Substitutions in a minibinder against an (R)-stereoselective amidase

The target is the (R)-stereoselective amidase of Bacteroidales bacterium Barb6, or possibly one domain of it.

Target sequence: MGGEDRHFSAGSRQTIVPYKGWNVCLQVCYDLRFPVWSRNTDNAYDLLIYVANWPAAREWAWRVLLPARAMENMAFICGVNRIGTDGNGVPYNGGSLLFDPKGTALADLSSAEDIVVCTIEKDGLDSFRTKFPAWKDADNFIIKP

Starting binder sequence: QIDFNKLTLKIEQMKPEDGILYKVVLDGELYIHLNSDGTVSFWDEEDPDKEIVIDEDGNVKVVERKR

Predicted complex (target, then binder):
């Protein structure tokens, strides 16, 4: 039913899972550098989760791009990264984060092995989108191979 | 009754174990994790025999989970 409005061509990398009244978009780490694939058209998602193998050498990009994605897409953004060193000797500093749609950090796990529990609320997001309906100014687009 | 206004995220920044590098769990029911091969998996407790796998190119497939 609604899935037809959410489908993209075979080149699409946007997966949106409806869960308990929330639309959750899932993306792999390389998608963070390609903003067109995370672009939230018509508020299609409420929460974007990036799961990443993001190297320590590029940590600043991770910390800058996540809040930017939250603000530009008017959605909660969670980025989850690993810690430790991989089999090729590449270090990872974690830096798993949760941002609200205003770019405010709700969680920052730093570089430690850690578990954080955070509760987010839909009514604040809905109120924000109603008060600042910037998402209605976005142009439609098609991604061509 | 379930409160659809609230969503609780459990964010786990852990060392790799059994091919899983990190995960997010939503309300203790929906599991989202990064696999050691760079793919992302999600599954829920209502259909525990199936797992949806997303590769680095965004291709989606359904695989059977072994228990």
């Amino acid at each position: 039913m609604g899935g037809e409005d959410r489908h993209f061509s075979a080149g699409s990398r946007q997966t949106i899972v409806p869960y308990k009244g929330w639309n959750v978009c899932l993306q792999v780490c390389y998608d963070l550098r390609f903003p067109v694939w995370s672009r939230n058209t018509d508020n299609a998602y409420d929460l974007l989760i990036y799961v990443a193998n993001w190297p320590a050498a590029r940590e600043w990009a991770w910390r800058v791009l996540l809040p930017a994605r939250a603000m530009e897409n008017m959605a909660f953004i969670c980025g989850v990264n690993r810690i430790g060193t991989d089999g090729n000797g590449v270090p990872y500093n974690g830096g798993s984060l949760l941002f609200d749609p205003k770019g405010t950090a709700l969680a920052d796990l730093s570089s430690a092995e850690d578990i954080v529990v955070c509760t987010i609320e839909k009514d604040g997001l809905d109120s924000f989108r109603t008060k600042f309906p910037a998402w209605k100014d976005a142009d439609n687009f098609i991604i061509k191979p | 009754q379930i409160d659809f206004n609230k969503l609780t995220l459990k964010i786990e920044q852990m060392k790799p174990e059994d091919g899983i590098l990190y995960k997010v769990v939503l309300d203790g029911e929906l599991y989202i994790h990064l696999n050691s091969d760079g793919t992302v998996s999600f599954w829920d407790e209502e259909d525990p025999d199936k797992e949806i796998v997303i590769d680095e190119d965004g291709n989606v497939k359904v695989v059977e989970r072994k228990r």

All structures and effects described here are computational predictions, judged at the binding interface, and none is measured.

The first design combines N5D, Q13T and I32L. Binder N5 hydrogen-bonds to the backbone of target K122 and D123, Q13 makes a web of hydrogen bonds around target S96 and S110, and I32 touches target L26. Together the substitutions probably make no difference to binding. D5 sits near the like charge of target D123, the short T13 loses the web, and L32 shifts to target I49 and V51. The new hydrophobic contacts may offset the polar losses. The starting binder remains the working design.

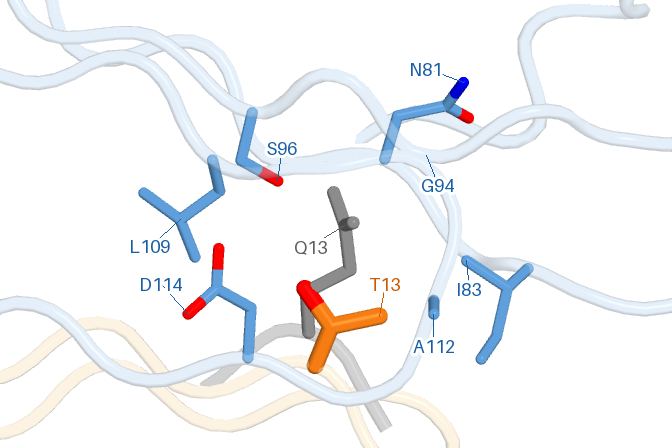
Q13T near target I83, S96, L109 and D114, with the old side chain gray, the new one orange and target residues blue. Each close-up shows one of several predicted models, with close polar atoms joined by dashes; the text goes by what most predictions agree on, which may be fewer bonds.

The next design carries L7H, I11A and L26N, all on binder strands. L7 lies against target Y19, W22 and I120, I11 against target C78 and L109, and L26 against target Y19 and V24. This binder is probably far weaker than the working design and is dropped. The prediction cannot place it reliably on the target, so its contacts are unknown. Stripping so much hydrophobic surface at once is the likely cause.

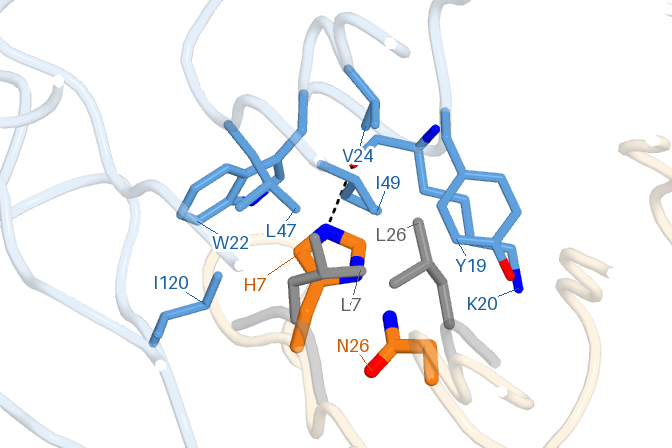
L7H and L26N among target Y19, W22, V24 and I120.

Y22I is tried alone. On the binder's second strand, Y22 hydrogen-bonds to the backbone of target A52 and touches V80, N81 and R82. Binding is expected to increase. I22 gives up the hydrogen bond but keeps the other three neighbors and adds target V51. A compact, beta-branched side chain may fit here better than a long ring, and it also suits a strand. Y22I enters the working design.

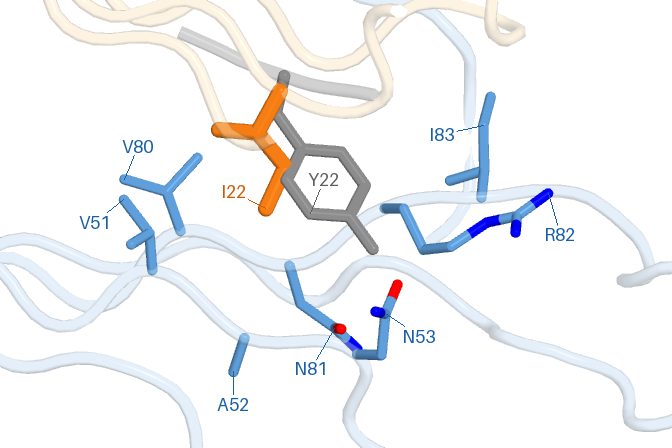
Y22I beside target V51, A52, V80, N81 and R82.

I32P comes with N59H. Binder I32 touches target L26, while N59 has no lasting contact. The binder is predicted to hold the target more loosely, and neither substitution is kept. P32 touches target L26 and I49, and H59 reaches target G11, but binder V40 loses target V51. Proline lacks the backbone NH used in strand pairing, so it may distort the binder's sheet.

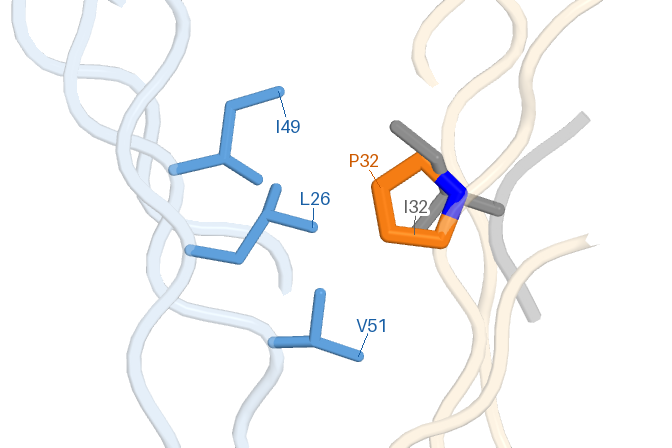
I32P near target L26, I49 and V51.

K15P, I20K and F42Y follow. Binder K15 touches and hydrogen-bonds to target E113, I20 makes no regular contact, and F42 lies on target T15, V17 and L26. The predicted verdict is improvement. P15 loses the hydrogen bond but touches both target I83 and E113, Y42 keeps V17 and L26, and the binder's new K20 stays clear of the target. Proline may stiffen its loop in a useful shape, though no substitution can be credited alone. All three join the working design.

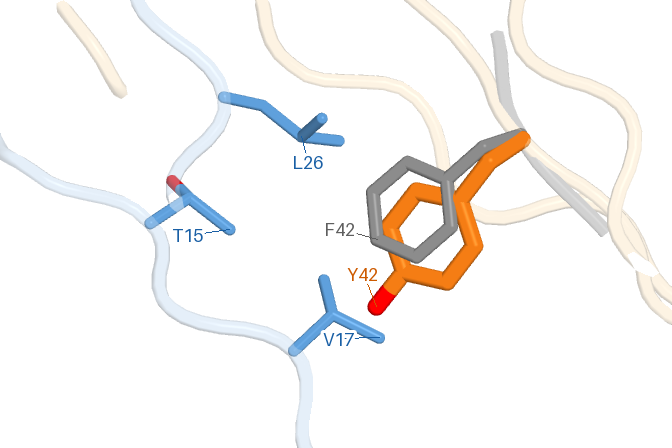
F42Y against target T15, V17 and L26.

Next are F4M, L26W and D57Y. Binder F4 touches target K20, L26 rests on target Y19, V24 and I49, and D57 only grazes target G11 and S12. The computed call is strongly unfavorable, and the design is discarded. M4 keeps target K20 and adds G21, but neither W26 nor Y57 finds a stable contact, and binder L9 loses target C78 and I120. Tryptophan may be too bulky for the leucine's site, disturbing the neighboring strand.

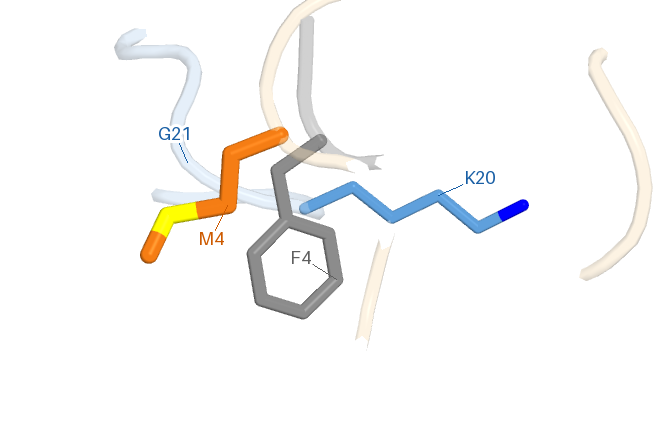
F4M beside target K20 and G21.

Another design combines M14L, V24F and L26R. Binder M14 runs along target E113 to I115, V24 touches target I49 and V80, and L26 sits against target Y19, V24 and I49. The set probably impairs binding severely and is left behind. L14 retains only target E113, F24 shifts toward target Y19 and L47, and R26 makes no lasting contact. A charge likely suits this hydrophobic patch poorly, and the larger ring at 24 may add crowding.

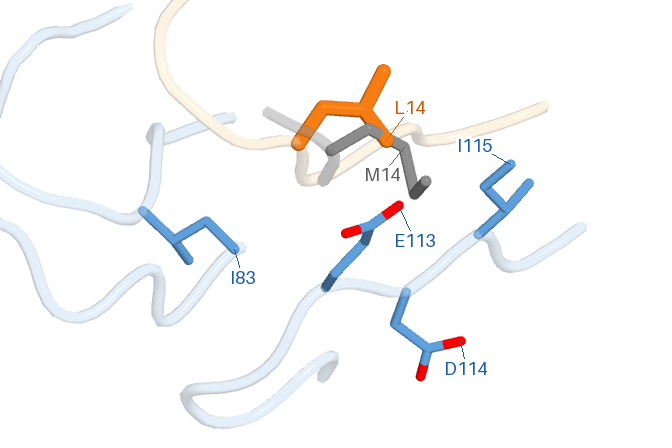
M14L near target I83, E113, D114 and I115.

L9I is tried with E29A and I54V. Binder L9 touches target L47, C78 and I120, E29 hydrogen-bonds to target Y19 and pairs with the charge of K20, and I54 touches target T15, L26 and V28. This binder is probably no different in strength, so the working design stands. I9 trades target C78 for L98, A29 merely brushes Y19, and V54 keeps only V28. The salt bridge from position 29 appears dispensable.

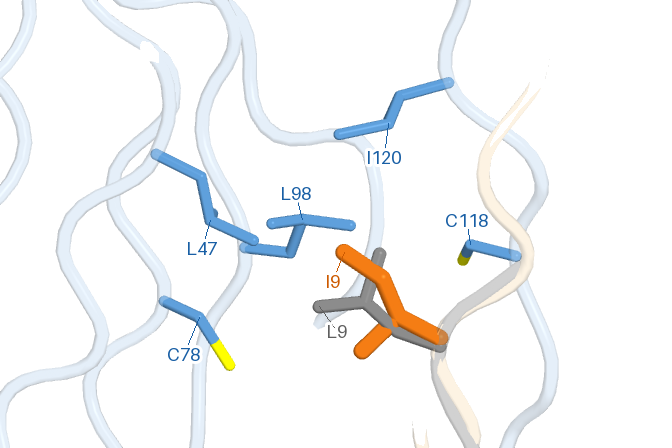
L9I among target L47, C78, L98 and I120.

E56D shortens a binder loop residue that only skims target V28. Binding is expected to stay level, and the substitution is not kept. D56 skims target R13 instead. The charge is unchanged and the position is peripheral, which probably explains the indifference.

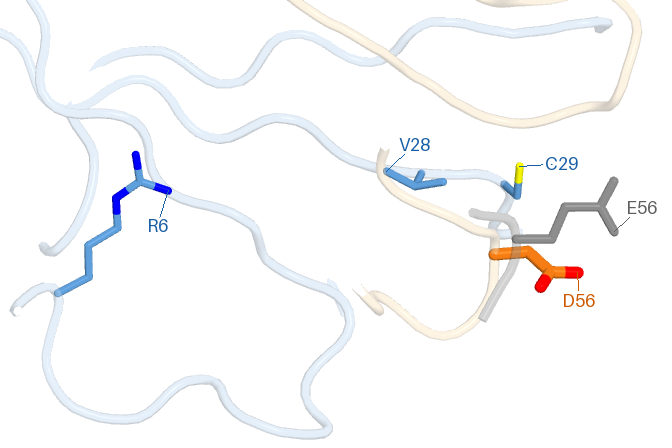
E56D near target R6, V28 and C29.

L30Y, L34A and D44G come together. Binder L30 touches target Y19, L34 covers target V51 and A52, and D44 lightly meets Y19. The modelled hold is looser than that of the working design, which is retained. Y30 still touches target Y19, but A34 hardly reaches V51, G44 has no contact, and binder I22 loses target V51 and A52. Alanine likely leaves a gap, and glycine may loosen its strand.

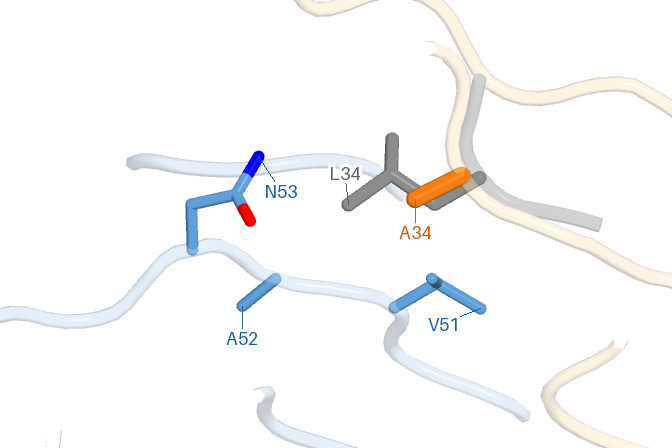
L34A beside target V51, A52 and N53.

The next substitutions are E12H, D27N and E29D. Binder E12 touches target I115, while D27 and E29 both meet target Y19 and form salt bridges with target K20. The predicted verdict is improvement. H12 keeps target I115, and N27 and D29 stay on Y19, with D29 hydrogen-bonding to it. Both salt bridges vanish, while the backbone of binder F4 gains a hydrogen bond to that of target K20. The contacts do not clearly explain the gain. All three are carried forward.

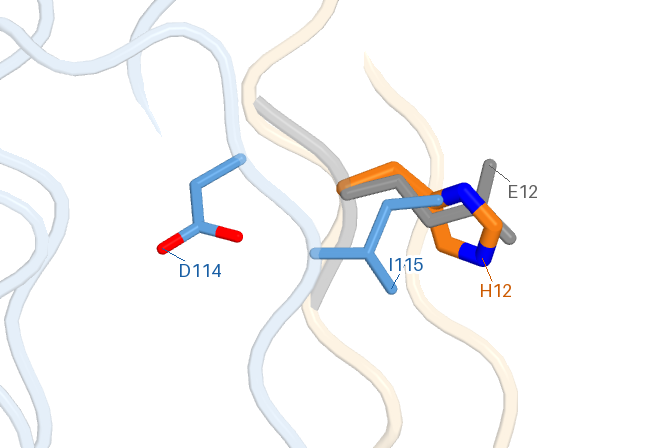
E12H beside target D114 and I115.

F4P is paired with I22T. Binder F4 touches target K20 and makes backbone hydrogen bonds to K20 and W22, and I22 touches target V51 and V80 to R82. The computed call is favorable. P4 keeps only the bond to target W22. T22 loses target V51 but hydrogen-bonds to the A52 backbone, and binder M14 gains a backbone bond with target I83. Threonine may combine isoleucine's compact shape with the hydrogen bond tyrosine offered, though proline could also contribute. Both enter the working design.

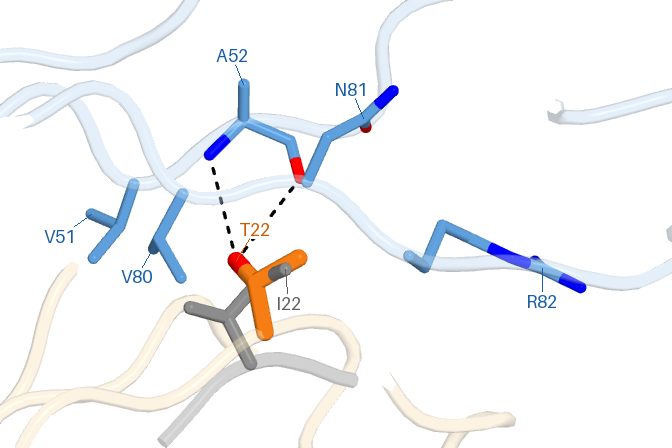
I22T among target V51, A52, V80, N81 and R82.

L9F, Y42H and D57H follow. Binder L9 touches target L47, C78 and I120, Y42 lies on target V17 and L26, and D57 has no regular partner. The set probably leaves binding unchanged and is not adopted. F9 keeps its neighbors and adds target L98, H42 keeps both of tyrosine's contacts, and H57 only brushes the target. Position 9 seems to accept hydrophobic side chains of several shapes.

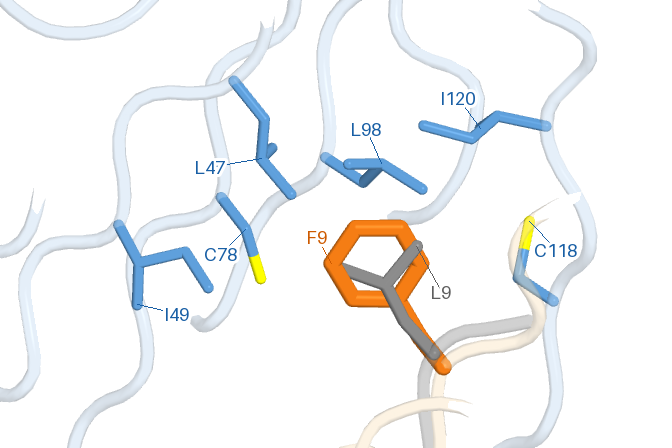
L9F among target L47, C78, L98 and I120.

Another design carries P4Q, L26F and L30M. Binder P4 hydrogen-bonds through its backbone to target W22, L26 touches target Y19, V24 and I49, and L30 touches Y19. This binder is probably weaker, and the working design stays. Q4 adds target K20, F26 adds target L47, and M30 keeps Y19. However, binder N27 and D29 no longer lie against target Y19, and M14 loses its backbone bond with target I83. The ring at 26 may nudge the binder out of place despite its extra contact.

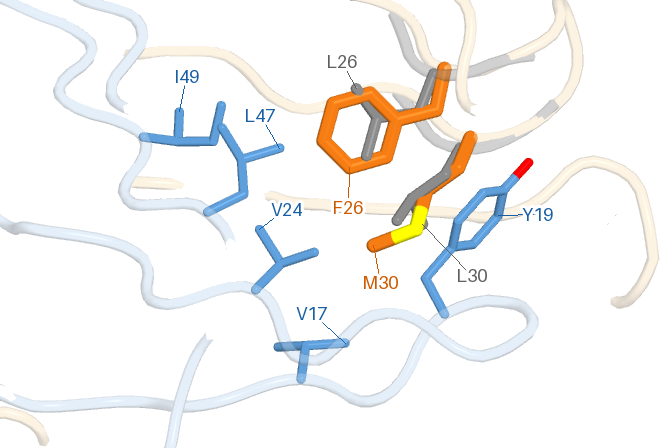
L26F and L30M near target V17, Y19, V24, L47 and I49.

L7R comes with Y42N and E46D. Binder L7 sits against target Y19, W22 and I120, Y42 covers target V17 and L26, and E46 forms a salt bridge with target K20. Binding is expected to fall sharply, and the design is dropped. R7 hydrogen-bonds to the target K20 backbone but loses side-chain contact with I120, N42 loses V17, and D46 scarcely reaches K20. Binder L26 also loses target V24 and I49. Polar side chains at 7 and 42 likely cover these hydrophobic surfaces poorly.

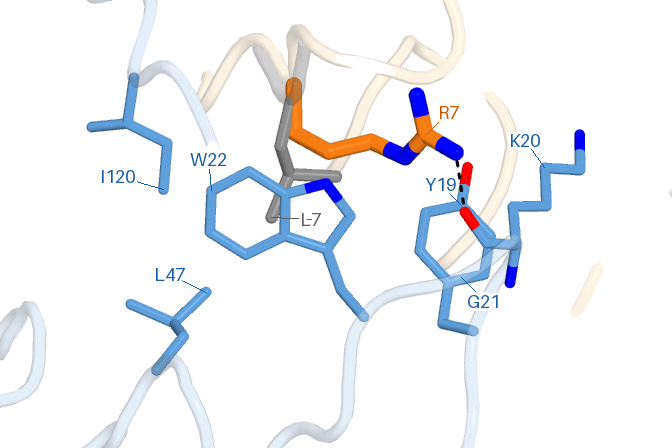
L7R among target Y19, K20, W22 and I120.

L7N, D29F and G38I are tried together. Binder L7 touches target Y19, W22 and I120, D29 hydrogen-bonds to Y19, and G38 grazes target V28. The predicted hold is far looser, so none is kept. N7 loses target Y19, F29 only skims it, and I38 gains nothing. Binder T22 also loses its bond to target A52. As with histidine and arginine, a polar residue at 7 is a likely culprit, though it is never tested alone.

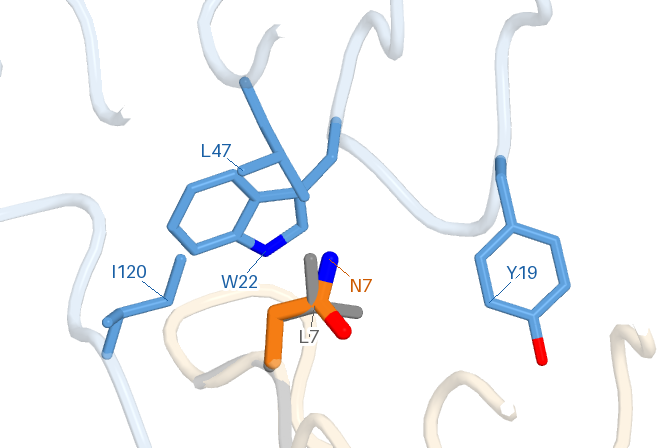
L7N among target Y19, W22, L47 and I120.

N5E replaces the binder asparagine that hydrogen-bonds to the backbone of target K122 and D123. The predicted verdict is no change, and the working design stands. E5 keeps only the backbone-to-backbone bond with K122 and sits near the like charge of target D126. As with N5D, the side chain here seems to matter little.

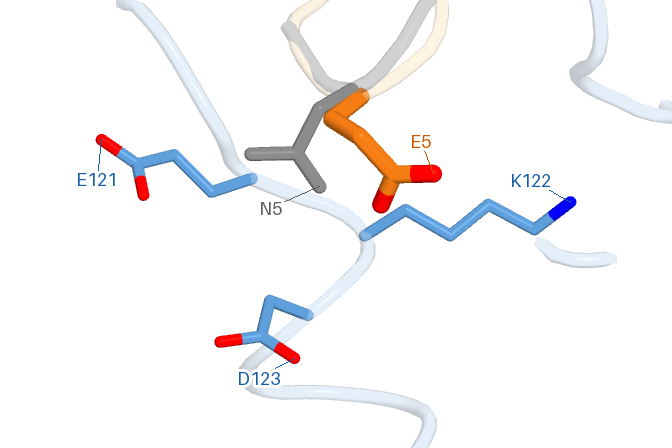
N5E beside target E121, K122 and D123.

The best design carries F4P, E12H, K15P, I20K, Y22T, D27N, E29D and F42Y. It is predicted to bind far better than the starting binder, with a confidently modelled interface.

Final binder sequence: QIDPNKLTLKIHQMPPEDGKLTKVVLNGDLYIHLNSDGTVSYWDEEDPDKEIVIDEDGNVKVVERKR

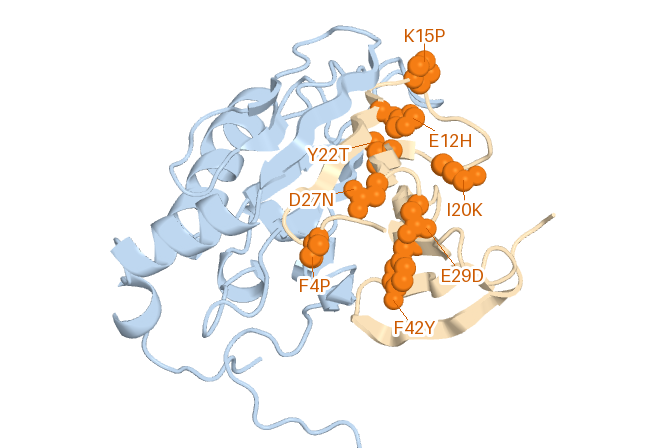
The whole final complex, with the target pale blue, the binder pale orange and side chains that differ from the start as orange spheres.

The predictions favor a binder whose first strand pairs with the target backbone from D114 to I120 and whose sheet covers the adjacent hydrophobic surface. They favor leucine at binder positions 7 and 26, around target Y19, and hydrophobic side chains at 9, 11, 24 and 34, facing target L47, I49, V51 and C78. Binder position 22 does best with a compact, beta-branched residue, with threonine reaching the target A52 backbone, and position 42 suits a ring over target V17 and L26. Binder positions 5 and 56 tolerate the changes tried, and the salt bridges from 27 and 29 are not needed.

The predictions disfavor polar residues at binder position 7, polar or bulky ones at 26, proline in the strand at 32, and alanine at 34. Each was tried only alongside other substitutions, so these cautions are inferences.